# Antibody side-chain swaps against the ubiquitin-like domain of Ddi1

The target is the ubiquitin-like domain of DNA damage-inducible protein 1 (Ddi1) from Neurospora crassa.

Target sequence: MQITIAIQDTTGDDQDFLSLQVFPDMTLETLRNSIQAETSHHPSTQHLYHNGNLITDNSKTLTQLNVTDGDMLALHVRETQR

Starting Fv, numbered sequentially along each chain: VH: QVQLVQSGAEVKKPGASVKVSCKASGYTFTDFYMHWVRQAPGQGLEYMGWINPEDGDTNYAQKFQGRVTMTRDTSISTVYMEVRRLRSDDTAVYYCATPIPNGTVWGQGTLVTVSS VL: DIVMTQSPSSLSASVGDRVTITCRASQNIRNRLHWYQHEPGKAPKLLIYAASYLMGGVTSRFSGSGSGTDFTLTISTLQPEDFATYYCLQSYSKPRTFGGGTKVDIK

Here is the predicted structure of the unmutated complex.
Amino acid sequence: MQITIAIQDTTGDDQDFLSLQVFPDMTLETLRNSIQAETSHHPSTQHLYHNGNLITDNSKTLTQLNVTDGDMLALHVRETQR
Amino acid sequence: QVQLVQSGAEVKKPGASVKVSCKASGYTFTDFYMHWVRQAPGQGLEYMGWINPEDGDTNYAQKFQGRVTMTRDTSISTVYMEVRRLRSDDTAVYYCATPIPNGTVWGQGTLVTVSS
Amino acid sequence: DIVMTQSPSSLSASVGDRVTITCRASQNIRNRLHWYQHEPGKAPKLLIYAASYLMGGVTSRFSGSGSGTDFTLTISTLQPEDFATYYCLQSYSKPRTFGGGTKVDIK
């Protein structure tokens, strides 16, 4: 299935978009690794939101997180533990 | 579900101020900027500015700089937008909006009428 | 502020027509251009993001193209539900700015 990552800066005025081909049984951990491969953002800096709600359980599948074909996720990149 | 609920319509005289509220629910309020857009009768959409609910930082379009103030109360997930020194050309429907993916979520709009 | 010049300001078209709407930015905004549909009595709806990417759930009759300063929204086969006003929005530079809008009316 196809999803889009809206990469938003801290001000919210600048956005970039990343389209990903993903599988419904893919885990959130695997999704974070795919985002790292495309953007170089380390998983620990990736704050991902589905319908405005932070998703954090890396062991859940995209299906378990209710992510469906055509969904857009927000990505906020924040340096938290450096 | 993500929802933005705005305060009701207002009628003001020129020179007055108006403060419109926008209450958010269904998402992480502090983590998404709130944008304000207005539409005057017979005109297009006009971008007003944004507030970051996390720290209260704001950015206003040049036309509104000095007349508009945006604030928030994180305890009730509410943003306020105030326009001072109202003129008749400030008559418009005012919208709050947040860029939640799968489409931007908009408030229902607040009609502000400025008449003598 | 970045000025977005949208044309035409209005047009009349029949069901089945191909409709083309343009936006020009006052400076290079890369692909940071988005298209909104605004129907009377409803909130605006995002159709196209980043110049050419179709939002999920939006009919493939809509397409977007362009980069830099010149952008186009195309409706391949106009349907009754497409009569609305369309806006471009740039998000490249603060503040975000809308184009003037294009009203699409039934002939």
């Amino acid at each position: 299935m196809q999803i889009t990552i809206a990469i938003q800066d801290t001000t919210g005025d600048d956005q970039d978009f990343l389209s990903l081909q993903v599988f419904p049984d893919m885990t959130l951990e695997t999704l974070r690794n795919s985002i790292q491969a495309e953007t170089s953002h380390h998983p620990s800096t990736q704050h991902l939101y589905h319908n405005g709600n932070l998703i954090t359980d890396n062991s859940k599948t995209l299906t378990q997180l209710n992510v469906t074909d055509g969904d857009m996720l927000a990505l906020h990149v924040r340096e938290t533990q450096r | 579900q993500v929802q933005l609920v705005q305060s009701g319509a207002e009628v003001k005289k020129p020179g007055a101020s108006v403060k419109v509220s926008c209450k958010a629910s269904g998402y992480t309020f502090t983590d998404f900027y709130m944008h304000w857009v207005r539409q005057a009768p017979g005109q297009g959409l006009e971008y007003m500015g944004w507030i970051n609910p996390e720290d209260g930082d704001t950015n206003y379009a040049q036309k509104f700089q000095g007349r508009v103030t945006m604030t928030r109360d994180t305890s009730i997930s509410t943003v306020y937008m105030e326009v001072r020194r109202l003129r008749s050309d400030d008559t418009a429907v005012y919208y709050c909006a947040t860029p939640i993916p799968n489409g931007t979520v908009w408030g229902q709009g607040t009609l502000v009428t400025v008449s003598s | 502020d970045i000025v977005m010049t949208q044309s035409p300001s209005s047009l009349s078209a029949s069901v089945g027509d191909r409709v083309t709407i343009t936006c020009r930015a006052s400076q290079n905004i890369r692909n940071r251009l988005h298209w909104y549909q605004h129907e009377p009595g409803k909130a605006p709806k995002l159709l196209i993001y980043a110049a050419s990417y179709l939002m999920g759930g939006v009919t493939s009759r809509f397409s977007g193209s362009g980069s830099g300063t010149d952008f186009t929204l195309t409706i391949s086969t106009l349907q009754p539900e497409d009569f609305a006003t369309y806006y471009c929005l740039q998000s490249y530079s603060k503040p975000r700015t809308f184009g003037g809008g294009t009203k699409v009316d039934i002939k």

Every structure and binding effect described here is a computational prediction, not a measurement.

## Trial 1

The swaps are VH p.Phe32Leu + VH p.Trp50Leu + VL p.Tyr49Phe. VH Phe32 rests against target Tyr49, Gly52, Ala74 and His76, and VH Trp50 hydrogen-bonds to target Asp13. The framework residue VL Tyr49 hydrogen-bonds to target Thr4 and also touches Phe17 and Met72.

In this variant, the binder's predicted hold on the target is far weaker, and no reliable pose emerges. Losing aromatic surface and hydrogen-bonding groups together may be responsible. The starting Fv remains the working design.

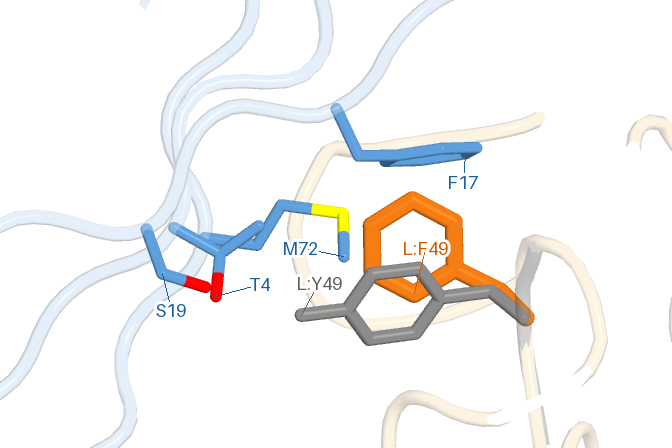
VL p.Tyr49Phe, overlaid on the earlier pose, with the old side chain gray, the new one orange and target Thr4, Phe17, Ser19 and Met72 blue. In every panel, a dashed line is a polar contact in that particular model; the discussion ignores those that don't recur across predictions.

## Trial 2

Next comes VH p.Tyr33Asp + VH p.Asn52Asp + VH p.Ile100Phe. VH Tyr33 lies along target Thr10 to Gly12, hydrogen-bonding to the backbone, while VH Asn52 grazes Thr10. In CDR-H3, VH Ile100 contacts target Asn51 and Gly52.

The combination appears strongly unfavorable to predicted binding and is dropped. The pose is uncertain, but the added carboxylates may be repelled by the target's acidic Asp13 loop.

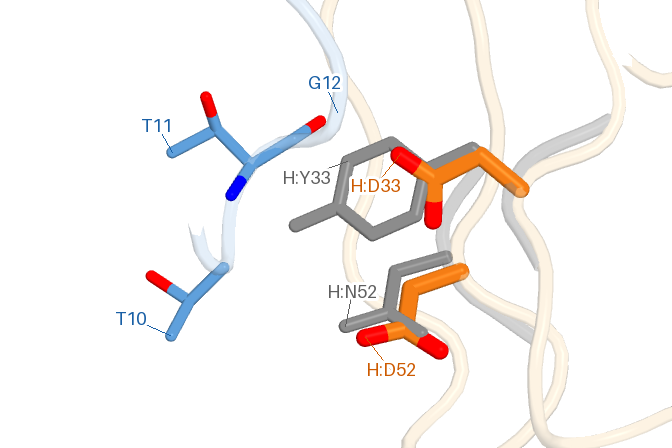
VH p.Tyr33Asp + VH p.Asn52Asp, overlaid on the earlier pose, beside target Thr10, Thr11 and Gly12.

## Trial 3

VH p.Tyr33Phe removes the hydroxyl that bonds to the backbone of target Thr10 and Thr11.

The swap leaves predicted affinity about as it is. The ring still leans on both threonines, so the hydrogen bonding seems dispensable, perhaps because water serves this loop equally well. The working design keeps tyrosine.

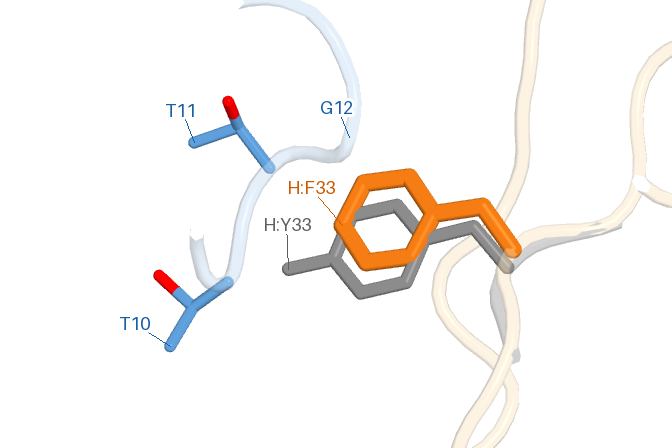
VH p.Tyr33Phe beside target Thr10, Thr11 and Gly12.

## Trial 4

VH p.Phe32Leu, now alone, replaces the CDR-H1 ring set among target Tyr49, Gly52, Ala74 and His76.

The modelled hold is weaker, and the binder has no dependable placement. Leucine is hydrophobic but probably cannot cover this patch as a flat ring does. Phenylalanine stays.

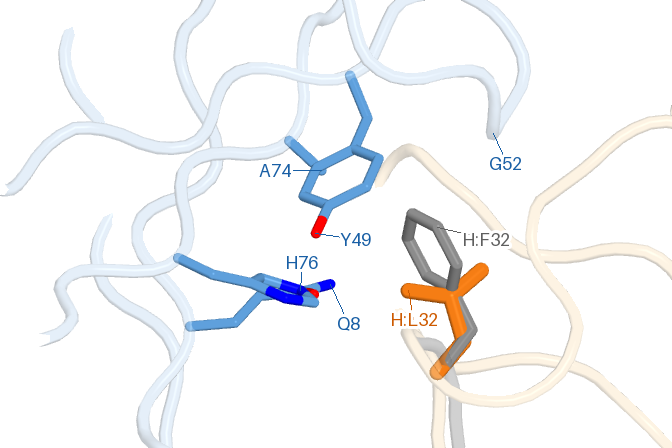
VH p.Phe32Leu, overlaid on the earlier pose, near target Tyr49, Gly52, Ala74 and His76.

## Trial 5

This trial makes VH p.Trp50Lys + VL p.Arg32Lys. VH Trp50, in CDR-H2, hydrogen-bonds to target Asp13. VL Arg32, in CDR-L1, forms salt bridges with target Asp14 and Asp16 and bonds to the Gln15 backbone.

The pair appears favorable to predicted binding and enters the working design. VH Lys50 makes a salt bridge with Asp13, while VL Lys32 keeps Gln15 and Asp16 but loses the Asp14 bridge in this model. The added positive charge is a plausible cause, although neither swap is tested alone.

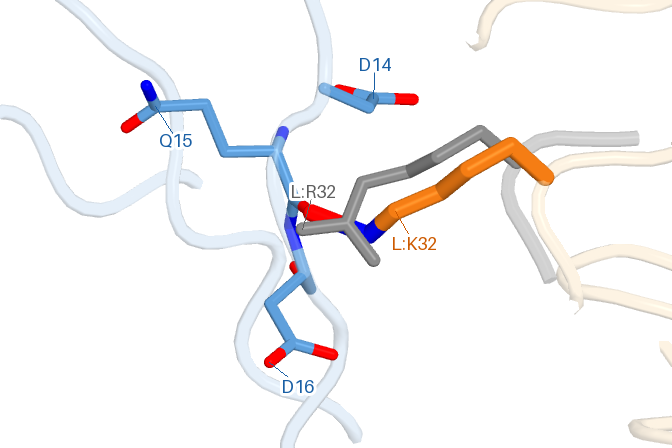
VL p.Arg32Lys beside target Asp14, Gln15 and Asp16.

## Trial 6

The swaps are VH p.Tyr33Asp + VH p.Pro99Met + VH p.Ile100Tyr. VH Tyr33 now touches target Thr11 and Gly12, VH Pro99 brushes Gln8, and VH Ile100 sits against Asn51 and Gly52.

The set improves predicted affinity and is carried forward. VH Tyr100 keeps the packing and adds a hydrogen bond to the target Asn51 backbone. This may outweigh placing VH Asp33 near the like-charged target Asp13 and losing contacts from VH Pro101 and VH Asn102. VH Met99 only skims target Gln15.

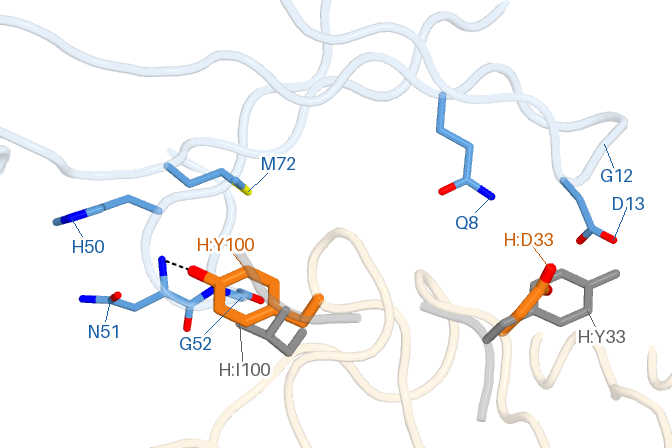
VH p.Ile100Tyr + VH p.Tyr33Asp, with target Gly12, Asp13, Asn51, Gly52 and Met72.

## Trial 7

In VH p.Lys50Trp + VH p.Tyr100Val + VL p.Arg96Ser, the outgoing lysine pairs with target Asp13 and the tyrosine engages Asn51 and Gly52. The arginine lies at the edge of target Asp13 and Gln15.

The computed hold is far weaker, with no credible pose, and the set is discarded. Removing positive charge near the acidic loop and shrinking VH Tyr100 could each contribute.

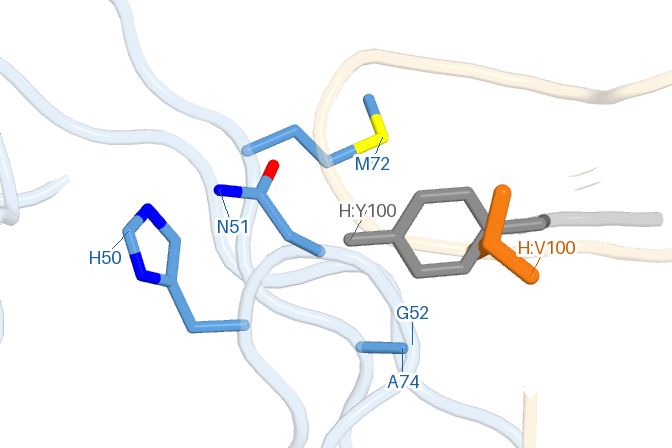
VH p.Tyr100Val near target Asn51, Gly52, Met72 and Ala74.

## Trial 8

VL p.His34Phe alters a CDR-L1 residue that touches target Phe17.

It appears unfavorable to predicted binding, so histidine stays. The new ring makes no lasting target contact, suggesting that histidine's smaller size or polarity fits better here.

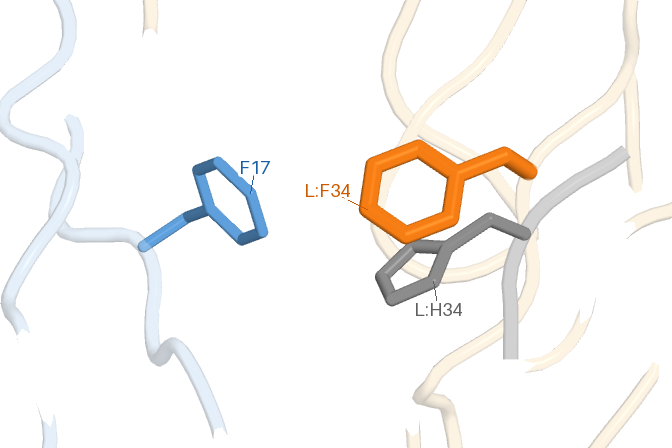
VL p.His34Phe beside target Phe17.

## Trial 9

VL p.Ala50Leu enlarges a CDR-L2 residue that also meets target Phe17.

The swap weakens predicted affinity and is not kept. Leucine still reaches Phe17, but salt bridges disappear from VL Arg30 to target Asp14, and from VL Lys32 to Asp14 and Asp16, all present in the current working design. The extra bulk may push CDR-L1 away from its partners.

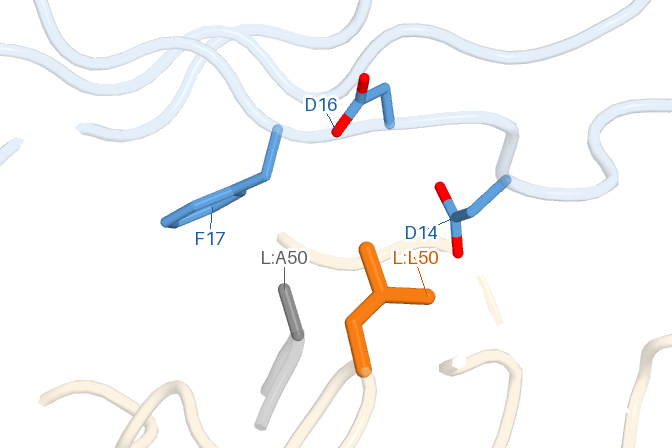
VL p.Ala50Leu with target Asp14, Asp16 and Phe17.

## Trial 10

Next is VH p.Asp31Thr + VH p.Asn102His + VL p.Ala50Gly. VH Asp31 hydrogen-bonds to target Tyr49 and, through its backbone, to His76. The other two residues touch target Phe17.

The predicted hold is far weaker, and the swaps are dropped. VH Thr31 touches target Tyr49 without the hydrogen bonds, VL Gly50 scarcely reaches Phe17, and VH Phe32 loses His76. These losses probably outweigh the contact VH His102 adds with target Gln15.

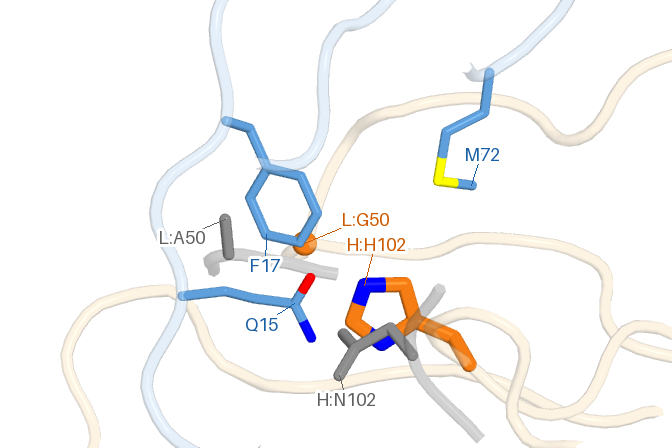
VH p.Asn102His + VL p.Ala50Gly near target Gln15, Phe17 and Met72.

## Trial 11

VH p.Tyr100Leu replaces only the residue that lies against target Asn51 and Gly52 and bonds to the Asn51 backbone.

It appears strongly unfavorable to predicted binding. Leucine hardly reaches either residue, and a new contact between VH Pro101 and target Ala74 does not compensate. Tyrosine stays, its advantage probably lying in its ring, reach and hydrogen bonding.

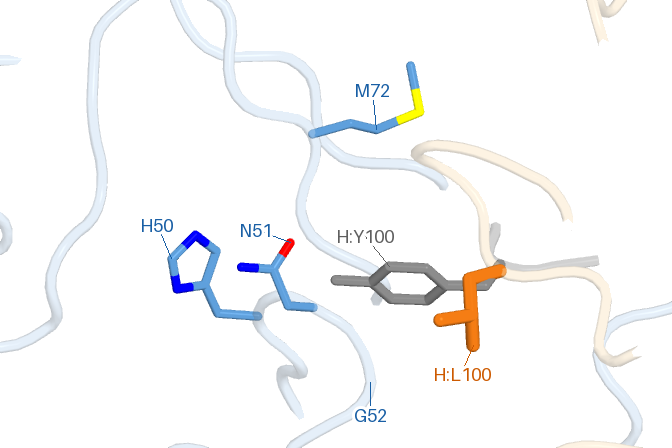
VH p.Tyr100Leu beside target His50, Asn51, Gly52 and Met72.

## Trial 12

The swaps are VH p.Tyr100Gln + VL p.Lys32Gln + VL p.Tyr49Ile. The outgoing residues engage, respectively, target Asn51 and Gly52; Asp14 to Asp16; and Thr4, Phe17 and Met72.

The set greatly weakens predicted affinity and is rejected. No trustworthy pose remains, so the cost cannot be divided between the lost rings and the lost charge.

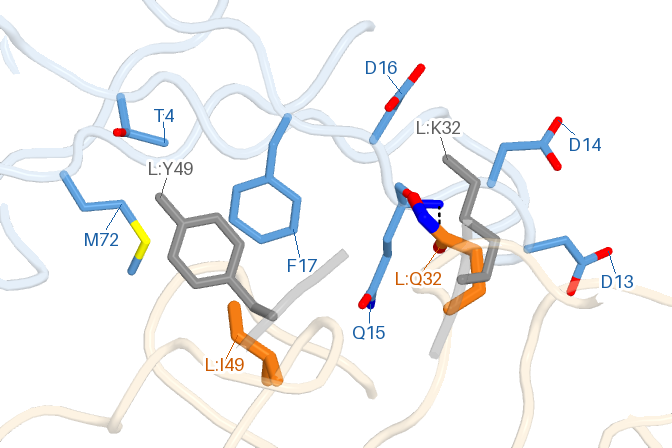
VL p.Lys32Gln + VL p.Tyr49Ile near target Thr4, Asp14, Asp16, Phe17 and Met72.

## Trial 13

This trial makes VH p.Asp33Tyr + VH p.Lys50Trp + VH p.Tyr100Val. The aspartate sits near target Asp13, the lysine pairs with it, and the tyrosine contacts Asn51 and Gly52.

The modelled hold is far weaker, the pose is unresolved, and nothing is kept. Trial 7 shares the last two swaps, suggesting that any relief of charge repulsion cannot offset them.

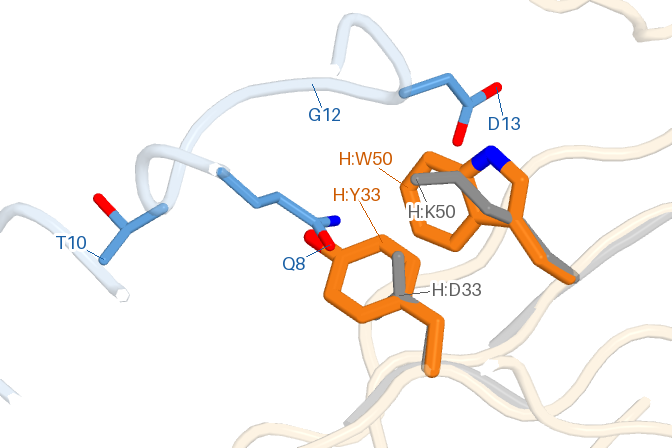
VH p.Asp33Tyr + VH p.Lys50Trp, overlaid on the earlier pose, near target Thr10, Gly12 and Asp13.

## Trial 14

VH p.Tyr100Lys + VL p.Ser91Thr changes the partner of target Asn51 and Gly52, along with a CDR-L3 serine that grazes target Asp13.

The pair appears strongly unfavorable to predicted binding and is dropped. VH Lys100 finds no stable contact and VL Thr91 remains marginal, although VH Glu54 gains a salt bridge with target Arg78. Given trial 11, losing tyrosine is the likelier cause.

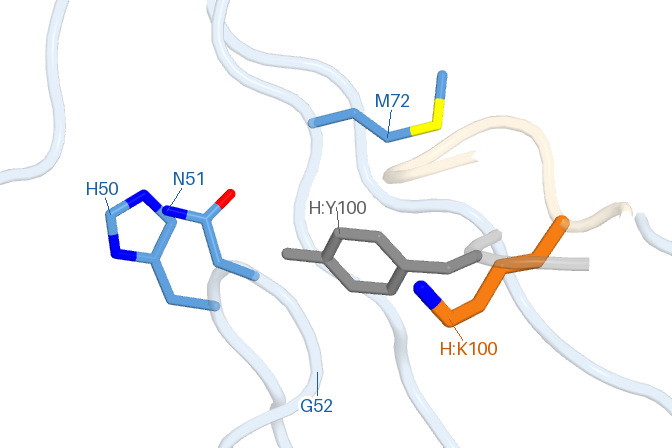
VH p.Tyr100Lys beside target His50, Asn51, Gly52 and Met72.

## Trial 15

VH p.Thr28His changes a CDR-H1 residue that hydrogen-bonds to the target Gly52 backbone, partly through its own main chain.

Predicted affinity stays about the same, and threonine is retained. Histidine preserves the bonding and adds contact with target Tyr49, Asn53 and Leu54. The extra packing brings no clear return, so the backbone pairing may be what matters.

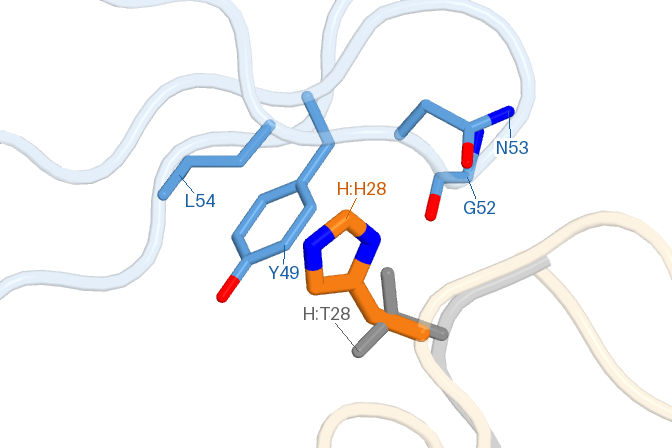
VH p.Thr28His with target Tyr49, Gly52, Asn53 and Leu54.

## Trial 16

VL p.Lys94Arg alters a CDR-L3 residue that touches target Asp13 without forming a salt bridge.

The predicted hold is stronger, and arginine joins the working design. It bridges to Asp13, probably helped by its longer reach and broad guanidinium group. Elsewhere, VH Asp31 and VH Glu54 pair with target Arg82, and VH Asp33 no longer crowds Asp13. The VL Arg30 bridge to target Asp14 and the VL Tyr49 bond to target Thr4 are lost.

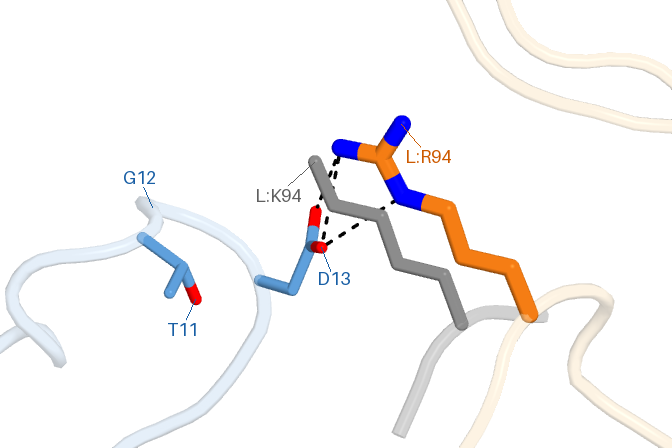
VL p.Lys94Arg beside target Thr11, Gly12 and Asp13.

## Trial 17

The swaps are VH p.Asp33Tyr + VH p.Gly103Leu + VL p.Asn31Ser. VH Asp33 just brushes target Gly12, and the other two have no consistent target contact.

The set appears favorable to predicted binding and is adopted. VH Tyr33 settles against target Gly12 and Asp13, and VH Tyr100 gains Met72, while VH Asp31 loses Arg82. A neutral ring plausibly suits the acidic loop better than aspartate. VH Leu103 and VL Ser31 still make no steady contact, so the contacts cannot explain any part they play.

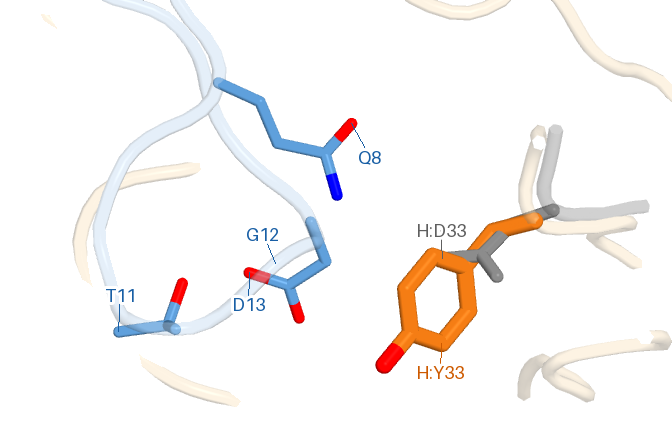
VH p.Asp33Tyr near target Gln8, Thr11, Gly12 and Asp13.

## What the target favors

The last working design is the best overall, with a confidently modelled interface and far better predicted binding than the start. It gains Lys50, Met99, Tyr100 and Leu103 in VH, and Ser31, Lys32 and Arg94 in VL.

Final Fv: VH: QVQLVQSGAEVKKPGASVKVSCKASGYTFTDFYMHWVRQAPGQGLEYMGKINPEDGDTNYAQKFQGRVTMTRDTSISTVYMEVRRLRSDDTAVYYCATMYPNLTVWGQGTLVTVSS VL: DIVMTQSPSSLSASVGDRVTITCRASQNIRSKLHWYQHEPGKAPKLLIYAASYLMGGVTSRFSGSGSGTDFTLTISTLQPEDFATYYCLQSYSRPRTFGGGTKVDIK

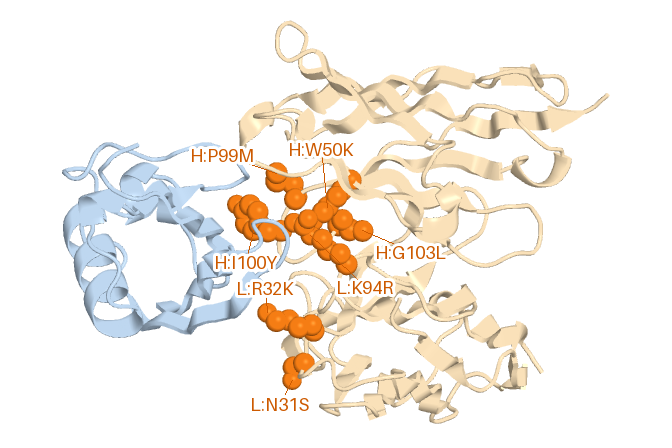
The final complex, with the target pale blue, the binder pale orange and side chains that differ from the start as orange spheres.

The predictions favor positive charge facing the target's acidic stretch: VH Lys50 and VL Arg94 at Asp13, and VL Lys32 at Asp14 and Asp16. VL Arg96 bonds to the Asp13 backbone, and a neutral aromatic at VH 33 seems to suit the same loop.

On the target's sheet and adjoining turn, they favor rings. VH Phe32 covers target Tyr49, Gly52, Ala74 and His76. VH Tyr100 finally lies on target Ala6 and Met72 to Ala74 while bonding to the Asn51 and Gly52 backbone. Supporting them are VH Thr28 at target Gly52, VH Asp31 at target Tyr49 and VH Glu54 at target Arg78. Target Phe17 is met by VH Pro101, VL Tyr49 and the small VL Ala50.

The models argue against leucine at VH 32 or VH 100, extra bulk at VL 34 or VL 50 and, less conclusively, removing positive charge or adding carboxylates near the acidic loop.